The target was a thioredoxin family protein from Bacteroidota.

Target sequence: MVNINEKIHHLNHKLSLPDFEDILNSKPAFMLYFYNDICGVCKTLLPRVKSLIETEFPEILLIHINTDTNRELAGQLRMLSVPGIILFMDGKEIFRSNGMISMDEFQSQIARPYKIMFD

Starting minibinder: VNLPEHEYSEEQLVSVISNLHTLVWKFRKRIPGYAEARKRLKETVRRLRAGASSAEVVRELRGVIDSVAGQLSPEDRAEVERQARLIFALAAQ

The two are predicted to dock like this:
């Protein structure tokens, strides 16, 4: 059986529903970042999201989801536009965002539930 | 802990550090020095992004893993070391 860490390592850009369920059950916190290849805003926002997560919220696993190759997952999660972000903690959706969000508001939405879980 | 011989890129090490955060968190209730380990991991990614060499980063991460493992029962120690080796091995692919 494939180790969950090995499975997660290969899951960027493509995530089946069973893989999503496995991550929900095994990772304390993760974030889905939804994009597609023609979304210019997605390309400029992603580096800022990555930097914030890795420096301030390192226990949150960031997974990049291409909506064109993950239409079933995007549909089940009702993520119909990009850029989109959904944060999960302890198997539950904590918040989501579509379109433009300031990095300050984004950080404020993460900070409190993150502190409760990891601090 | 014995880690794979490999020259890791900056992005590979960022991924390694992220996964080590999760590993250390999973054992948090059994590691008296959990807060110190977490602090060391946070500082390590910052130093990596500030230009610390990959060799220095790997050495620090090995130190964090060894410190955590040394605080655990033999069974938990073996599991932490196994998972740490896997994290580094997968990042090297």
């Amino acid at each position: 059986m494939v180790n969950i860490n090995e499975k997660i390592h290969h899951l960027n850009h493509k995530l089946s529903l069973p893989d999503f369920e496995d991550i929900l059950n095994s990772k304390p916190a993760f974030m889905l970042y939804f994009y597609n290849d023609i979304c210019g805003v997605c390309k400029t926002l992603l580096p800022r999201v990555k930097s914030l997560i890795e420096t301030e919220f390192p226990e949150i696993l960031l997974i990049h989801i291409n909506t064109d190759t993950n239409r079933e997952l995007a549909g089940q999660l009702r993520m119909l536009s990009v850029p989109g972000i959904i944060l999960f903690m302890d198997g539950k959706e904590i918040f989501r965002s579509n379109g433009m969000i300031s990095m300050d508001e984004f950080q404020s939405q993460i900070a409190r539930p993150y502190k409760i879980m990891f601090d | 802990v014995n880690l794979p011989e490999h020259e890791y890129s900056e992005e590979q090490l960022v991924s390694v550090i992220s996964n080590l955060h999760t590993l250390v968190w999973k054992f948090r209730k059994r590691i008296p020095g959990y807060a110190e380990a977490r602090k060391r991991l946070k500082e390590t990614v910052r130093r990596l992004r500030a230009g610390a060499s990959s060799a220095e980063v790997v050495r620090e991460l090995r130190g964090v893993i060894d410190s955590v493992a040394g605080q655990l029962s033999p069974e938990d120690r073996a599991e932490v070391e196994r998972q740490a080796r896997l994290i580094f091995a997968l990042a090297a692919q």

All structures and outcomes here were computed, and none was measured.

Round 1 made Lys26Arg + Arg38Ala, in binder helices 1 and 2. The starting design had no reliable placement on the target, so neither old residue had contacts to assign. For this pair, predicted binding was lower. The variant could not be placed either, which left no structural explanation, and the starting design remained the incumbent.

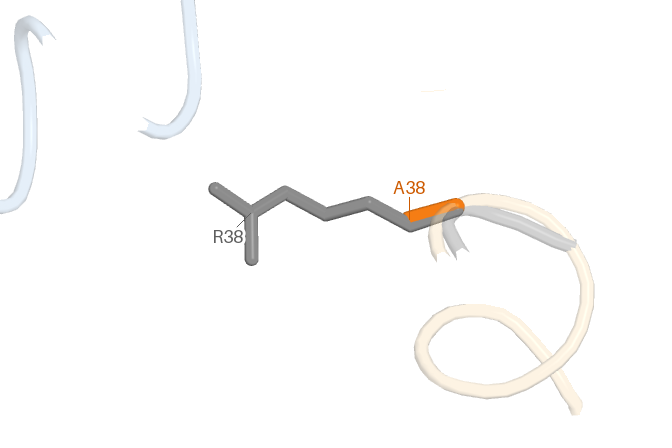
Arg38Ala, with the old binder overlaid on the new pose, the old side chain gray and the new one orange; target residues, blue in close-ups, are too distant to appear here. In every panel, a dashed line is a polar contact in that particular model; a bond that most other predictions lack is treated as absent in the text.

Round 2 tried Ser18Gln in helix 1, again with no trustworthy contacts for the old residue. What it did to modelled binding was strengthen it greatly, and the variant became the incumbent. Gln18 hydrogen-bonded to target Lys27 and the backbone of target Glu59, and rested against target Leu61. Glutamine's longer side chain probably carried a polar group to partners beyond serine's reach.

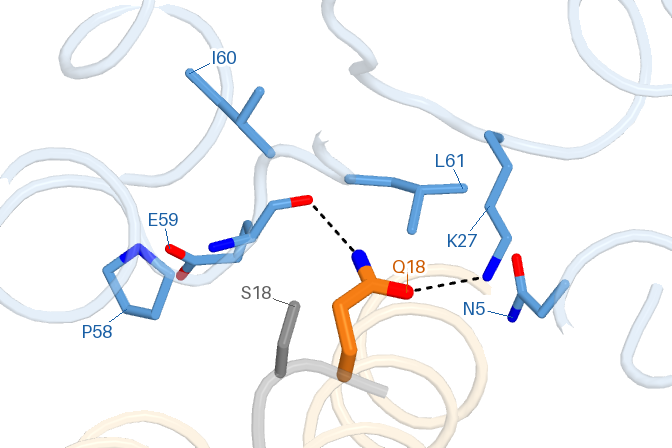
Ser18Gln with target Lys27, Glu59, Leu61 and their neighbours.

Round 3 added Thr22Val + Lys49's introduction by Arg49Lys. Binder Thr22, in helix 1, had touched and hydrogen-bonded to target Lys27, while Arg49, in helix 2, had formed a salt bridge with target Glu54 but sat near the positive charge of target Lys50. The variant was predicted to bind more strongly, and both mutations joined Gln18 in the incumbent.

Val22 lay against target Pro28 and Glu59, and Lys49 kept the salt bridge while touching target Thr55. The binder also shifted, so that Gln18 traded its earlier partners for target Pro58. Binder Val14 met target Glu54, binder His21 hydrogen-bonded to target Glu59, and binder Lys42 bonded to the backbone of target Glu56. A nonpolar neighbour for Pro28 and less repulsion from Lys50 were both plausible benefits, but neither mutation was tested alone.

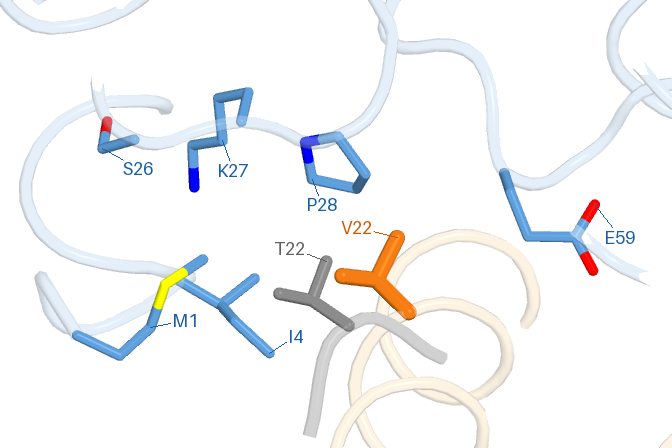
Thr22Val with target residues including Lys27, Pro28 and Glu59.

Round 4 tested Val14Ser in helix 1, where valine had leaned on target Glu54. Computed binding was much lower. Serine only grazed Glu54, and the binder moved, bringing its Gln18 against that glutamate and breaking the hydrogen bond from its Trp25 to the backbone of target Met117. Valine's bulk may have helped seat the whole helix.

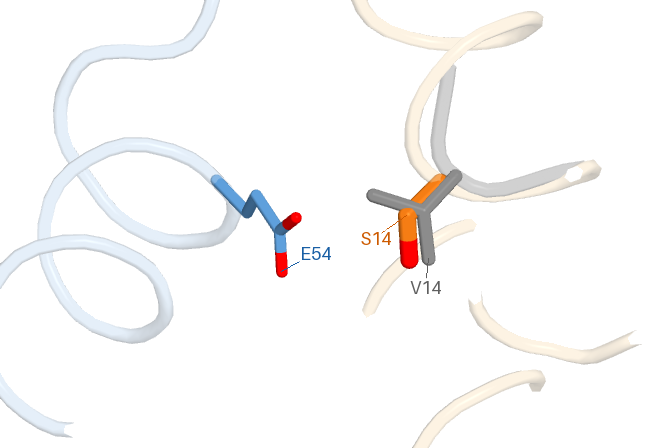
Val14Ser beside target Glu54.

Round 5 made Gln18Arg, replacing the glutamine that sat against target Pro58. The mutation weakened predicted binding. Arg18 contacted target Leu61 in a shifted pose, and binder Lys42 lost its hydrogen bond to the target backbone. Despite the glutamates nearby, arginine found no salt bridge, so its extra length probably displaced the helix for little return.

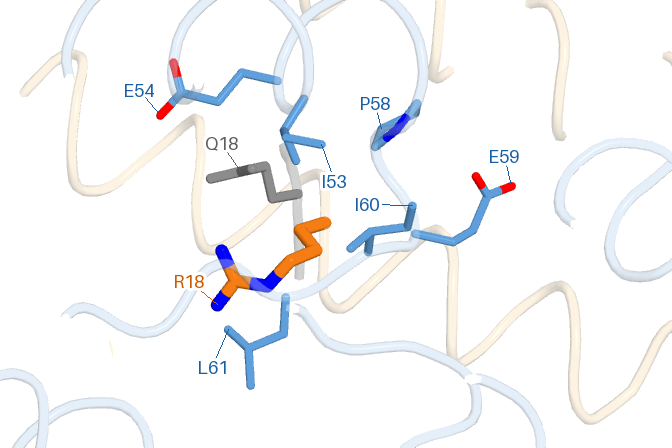
Gln18Arg with target residues including Glu54, Pro58, Glu59 and Leu61.

Round 6 combined Lys42Leu + Ile87Val. Lys42, in helix 2, had touched target Pro58 and bonded to the backbone of target Glu56, whereas Ile87, in helix 4, had no consistent partner on the target. The variant was expected to bind less strongly. Leu42 still met Pro58, but its side chain could not donate a hydrogen bond, and Val87 stayed out of the interface. That made position 42 the likelier cause, although the pair did not isolate it.

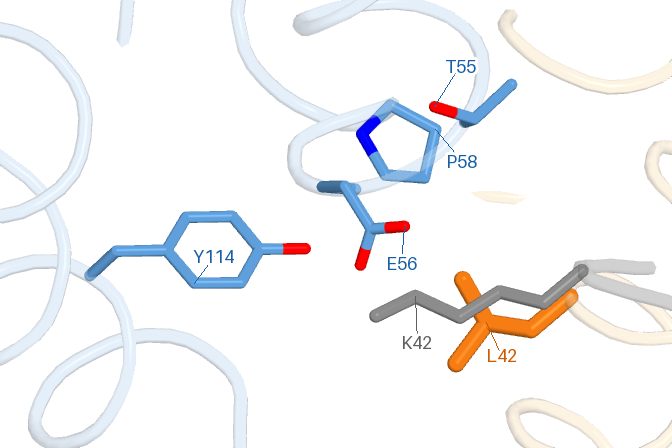
Lys42Leu with target Thr55, Glu56, Pro58 and Tyr114.

Round 7 tried Tyr34Arg in helix 2, where tyrosine had hydrogen-bonded to the backbone of target Phe118. Predicted binding was about steady, and the incumbent stayed. Arginine bonded to the same backbone, suggesting that a donor with enough reach mattered more than the ring. Binder Lys42 lost its hydrogen bond here too, at no evident cost, so that loss alone was a doubtful explanation for earlier declines.

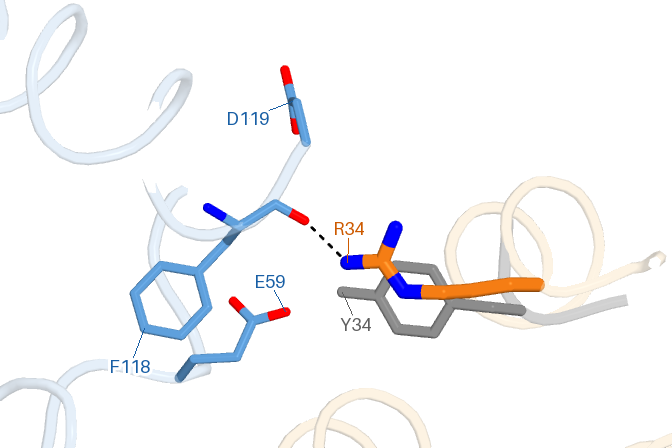
Tyr34Arg with target Glu59, Phe118 and Asp119.

Round 8 returned to the glutamine beside target Pro58 with Gln18Trp. This weakened modelled binding sharply, and the binder no longer had a dependable position on the target. The rigid indole may have been too bulky for the space. With serine and arginine also ranking below glutamine, the site appeared to prefer a medium-sized polar side chain.

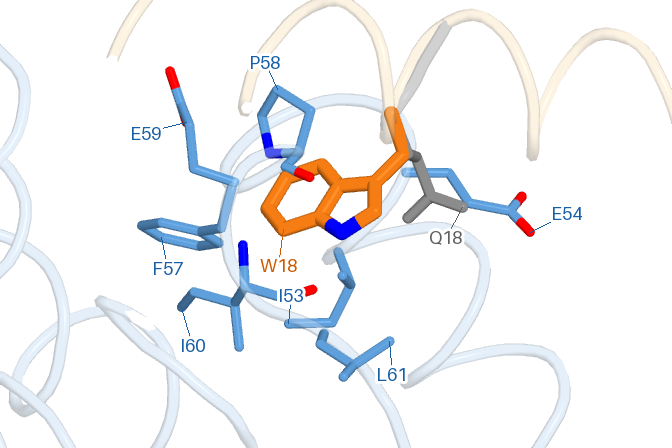
Gln18Trp overlaid on the incumbent's pose, with target residues including Phe57, Pro58 and Leu61.

Round 9 made Val14His, at the valine resting on target Glu54. By prediction, the variant bound less strongly. Histidine kept that contact, but the pose moved. Binder His21 and Lys42 lost their hydrogen bonds, and binder Arg46 lost its salt bridge to target Glu56. The larger ring probably fitted only by pulling other parts of the interface out of register.

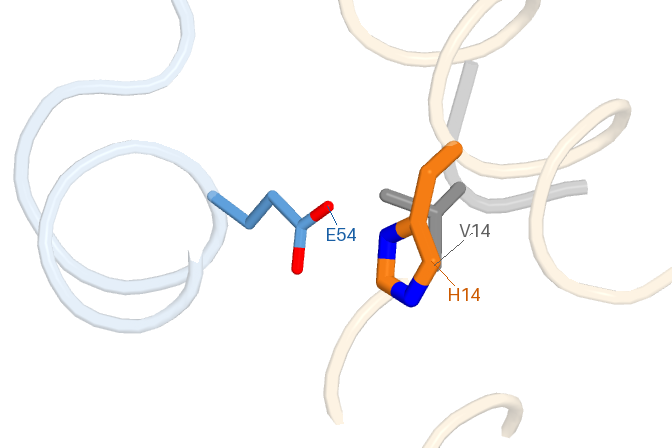
Val14His beside target Glu54.

Round 10 tested Arg38Tyr in helix 2. The arginine had formed salt bridges with target Glu59 and Asp119, hydrogen-bonded to target Tyr114 and lain against target Phe118. For Arg38Tyr, computed binding was far lower, and no reliable complex emerged. A neutral phenol could not pair with carboxylates as the positive guanidinium group had, which probably removed an anchor joining separate stretches of the target chain.

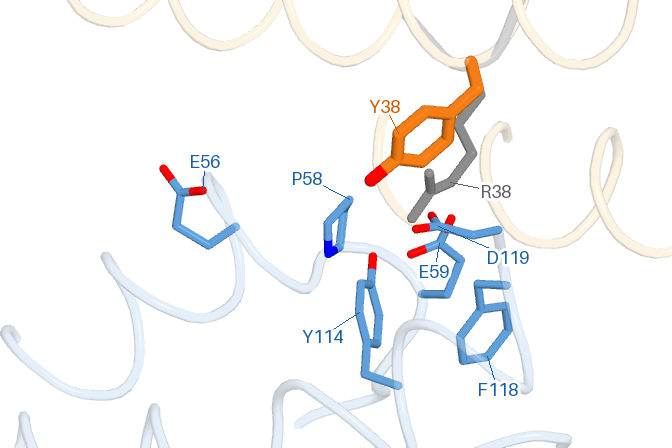
Arg38Tyr overlaid on the incumbent's pose, with target residues including Glu59, Tyr114, Phe118 and Asp119.

Round 11 tried Trp25Met in helix 1. The tryptophan had covered target Pro28, Met117 and Phe118 and donated a hydrogen bond to the Met117 backbone. What the mutation did to predicted binding was weaken it greatly. Methionine reached only Phe118, and as the binder shifted, its His21 lost the hydrogen bond to target Glu59 and its Val22 came off that residue. A slender, flexible chain apparently could not span this hydrophobic patch as a broad ring did.

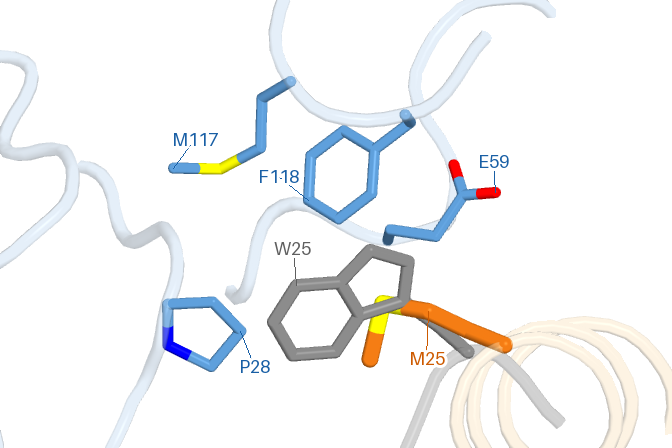
Trp25Met with target Pro28, Glu59, Met117 and Phe118.

Round 12 changed the same tryptophan, over the same hydrophobic patch, with Trp25Phe. The variant was modelled as binding less strongly. Phenylalanine held on to target Pro28 and Phe118, and binder Gln18 picked up target Glu54, but both the contact and the hydrogen bond with target Met117 disappeared. A flat ring seemed to do more of tryptophan's job than methionine had, while still falling short.

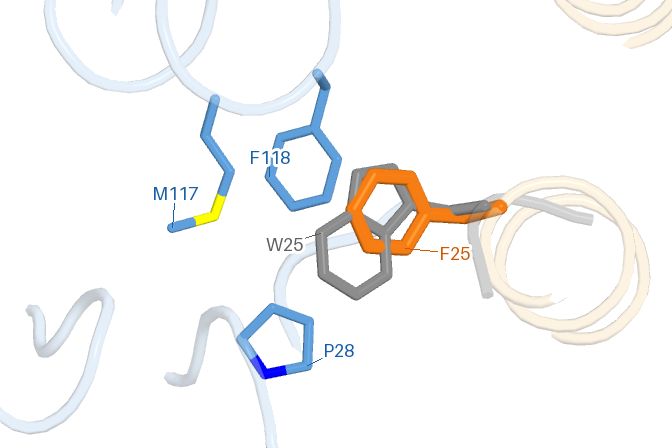
Trp25Phe with target Pro28, Met117 and Phe118.

Round 13 made Val14Lys, placing a positive charge where valine had met target Glu54. Predicted binding was lower. Lys14 did form a salt bridge with Glu54, and binder Lys49 gained a hydrogen bond to target Ser51. However, binder Glu11 now sat near the like charge of Glu54, binder His21 and Lys42 lost their hydrogen bonds, and binder Val22 left target Glu59. Those costs probably outweighed the new charge pair, leaving compact valine the best fit tried there.

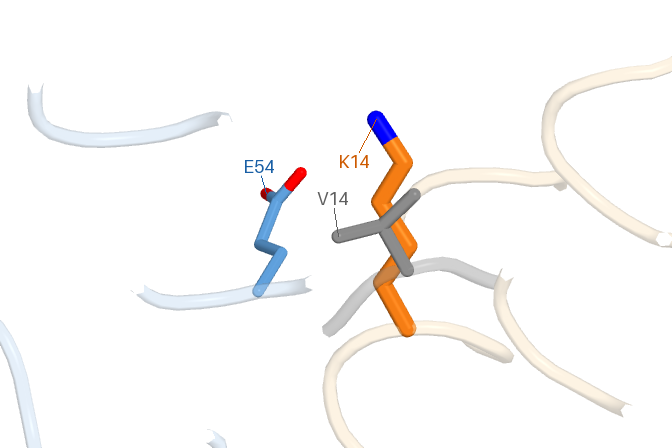
Val14Lys beside target Glu54.

Round 14 tested Lys49Ile, at the helix 2 lysine that had paired with target Glu54 and touched target Thr55. The mutation weakened computed binding. Isoleucine made no salt bridge and only brushed Thr55, and binder Lys42 again lost its backbone hydrogen bond. The position probably needed both length and positive charge to engage this acidic part of the target helix.

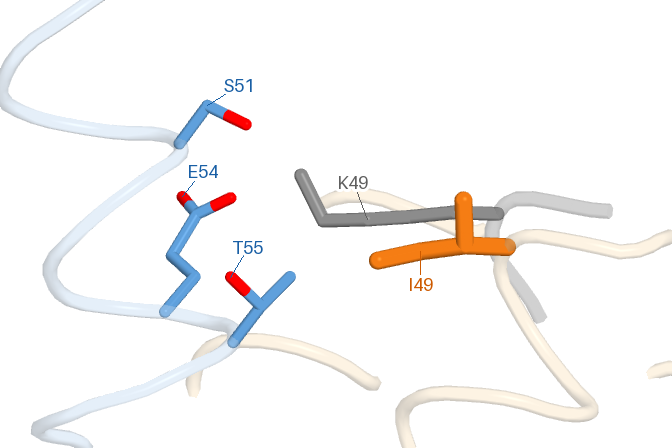
Lys49Ile with target Ser51, Glu54 and Thr55.

Round 15 combined Leu86Asn + Ile87Ser in helix 4, where neither residue had made lasting contact with the target. The variant was expected to bind about as strongly, and it was not carried forward. The polar replacements found no regular partners either, consistent with this part of the helix lying outside the binding surface.

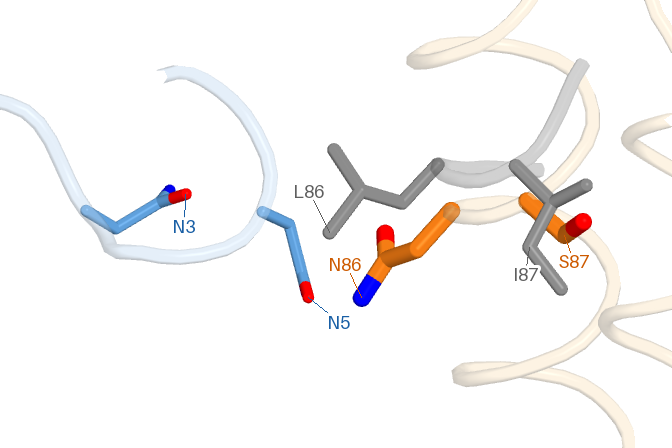
Leu86Asn + Ile87Ser with target Asn3 and Asn5.

Round 16 made Arg46Lys + Leu90Ser. Arg46, in helix 2, had formed a salt bridge with target Glu56, while Leu90, in helix 4, had no persistent contact. For this pair, modelled binding was roughly steady, and the incumbent was retained. Lys46 only skimmed Glu56, as Ser90 did target Asn3. The salt bridge therefore looked dispensable, unless the two mutations offset each other.

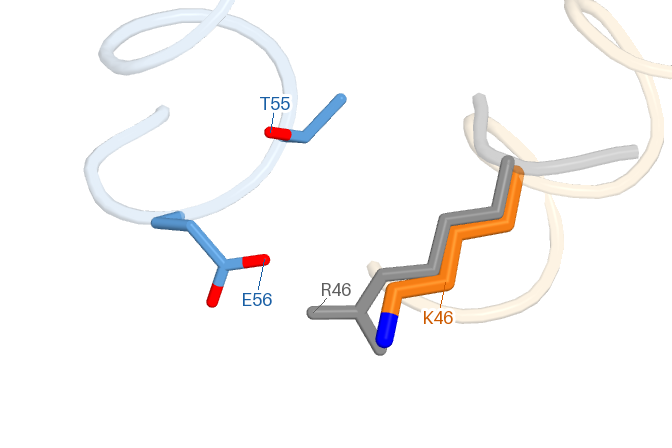
Arg46Lys with target Thr55 and Glu56.

Round 17 tried Trp25Tyr, at the indole that had spanned target Pro28, Met117 and Phe118. It weakened predicted binding by a large margin. Tyrosine kept the Pro28 and Phe118 contacts and even the hydrogen bond to the Met117 backbone, but no longer nestled against Met117. The pose shifted, and binder Val22 lost target Glu59. The contacts did not fully explain why tyrosine fared worse than phenylalanine, though accommodating its hydroxyl may have moved the helix. Keeping the hydrogen bond was evidently not enough.

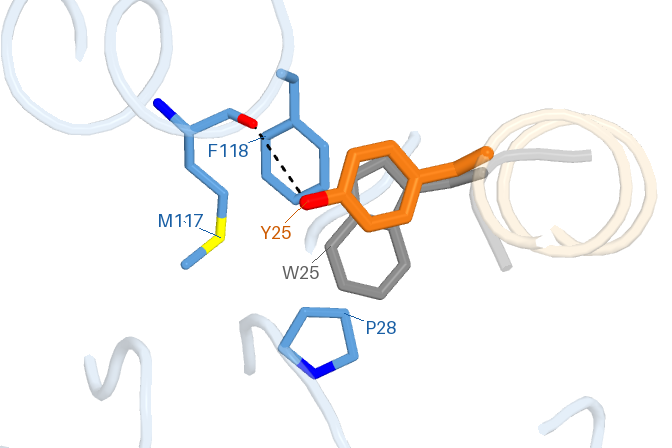
Trp25Tyr with target Pro28, Met117 and Phe118.

Round 18 made His21Lys in helix 1, where histidine had lain against target Pro58 and Glu59 and hydrogen-bonded to the latter. The variant was predicted to bind far less strongly, and it could not be placed with confidence. Although lysine's charge complemented the glutamate, its flexible chain probably could not reproduce the close fit and directed hydrogen bond of the imidazole ring.

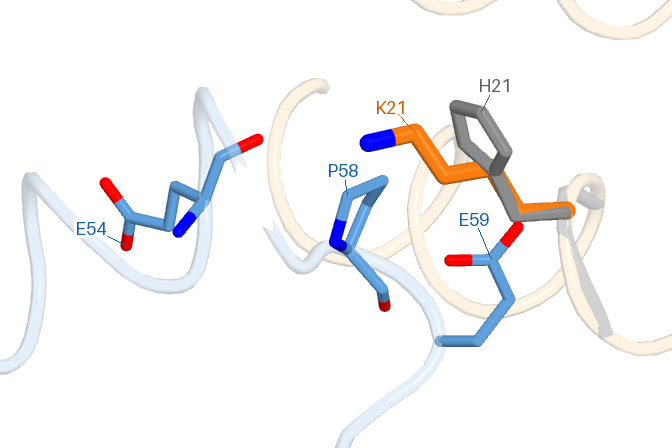
His21Lys overlaid on the incumbent's pose, with target Glu54, Pro58 and Glu59.

The best design overall was the incumbent from round 3, carrying Ser18Gln + Thr22Val + Arg49Lys. It had a confidently modelled interface and was predicted to bind far better than the start.

Its sequence: VNLPEHEYSEEQLVSVIQNLHVLVWKFRKRIPGYAEARKRLKETVRRLKAGASSAEVVRELRGVIDSVAGQLSPEDRAEVERQARLIFALAAQ

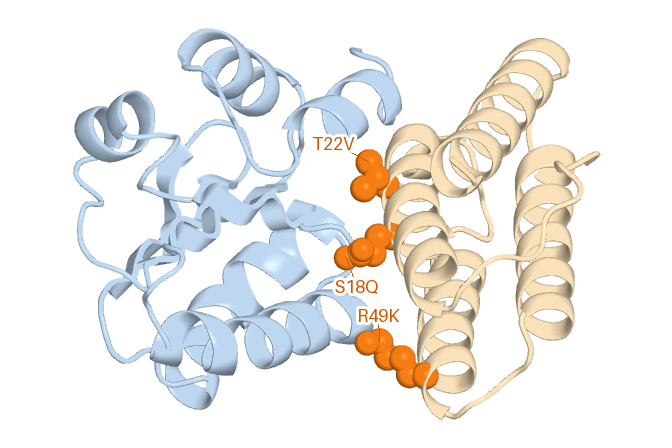
The whole final complex, with the target pale blue, the binder pale orange and the side chains that differ from the start as orange spheres.

The predictions favored a binder that met this target with helices 1 and 2. On helix 1, shape seemed to matter most: compact Val14 against target Glu54, medium-sized Gln18 against target Pro58, the His21 ring at target Pro58 and Glu59, and the full indole of Trp25 across target Pro28, Met117 and Phe118. Small, nonpolar Val22 belonged to this face too, although its benefit was seen only together with Lys49.

On helix 2, they favored long, positive side chains facing the target's acidic residues, especially Arg38 at target Glu59 and Asp119, followed by Lys49 at target Glu54 and, less certainly, Lys42 at the target Glu56 backbone. Binder position 34 accepted another long hydrogen-bond donor, and positions 46, 86, 87 and 90 appeared tolerant. The predictions argued against shrinking or enlarging the side chains at 14 and 18, replacing Trp25 even with another aromatic, removing the charge at 38 or 49, and adding positive charge at 14, 18 or 21 merely because a target glutamate lay nearby.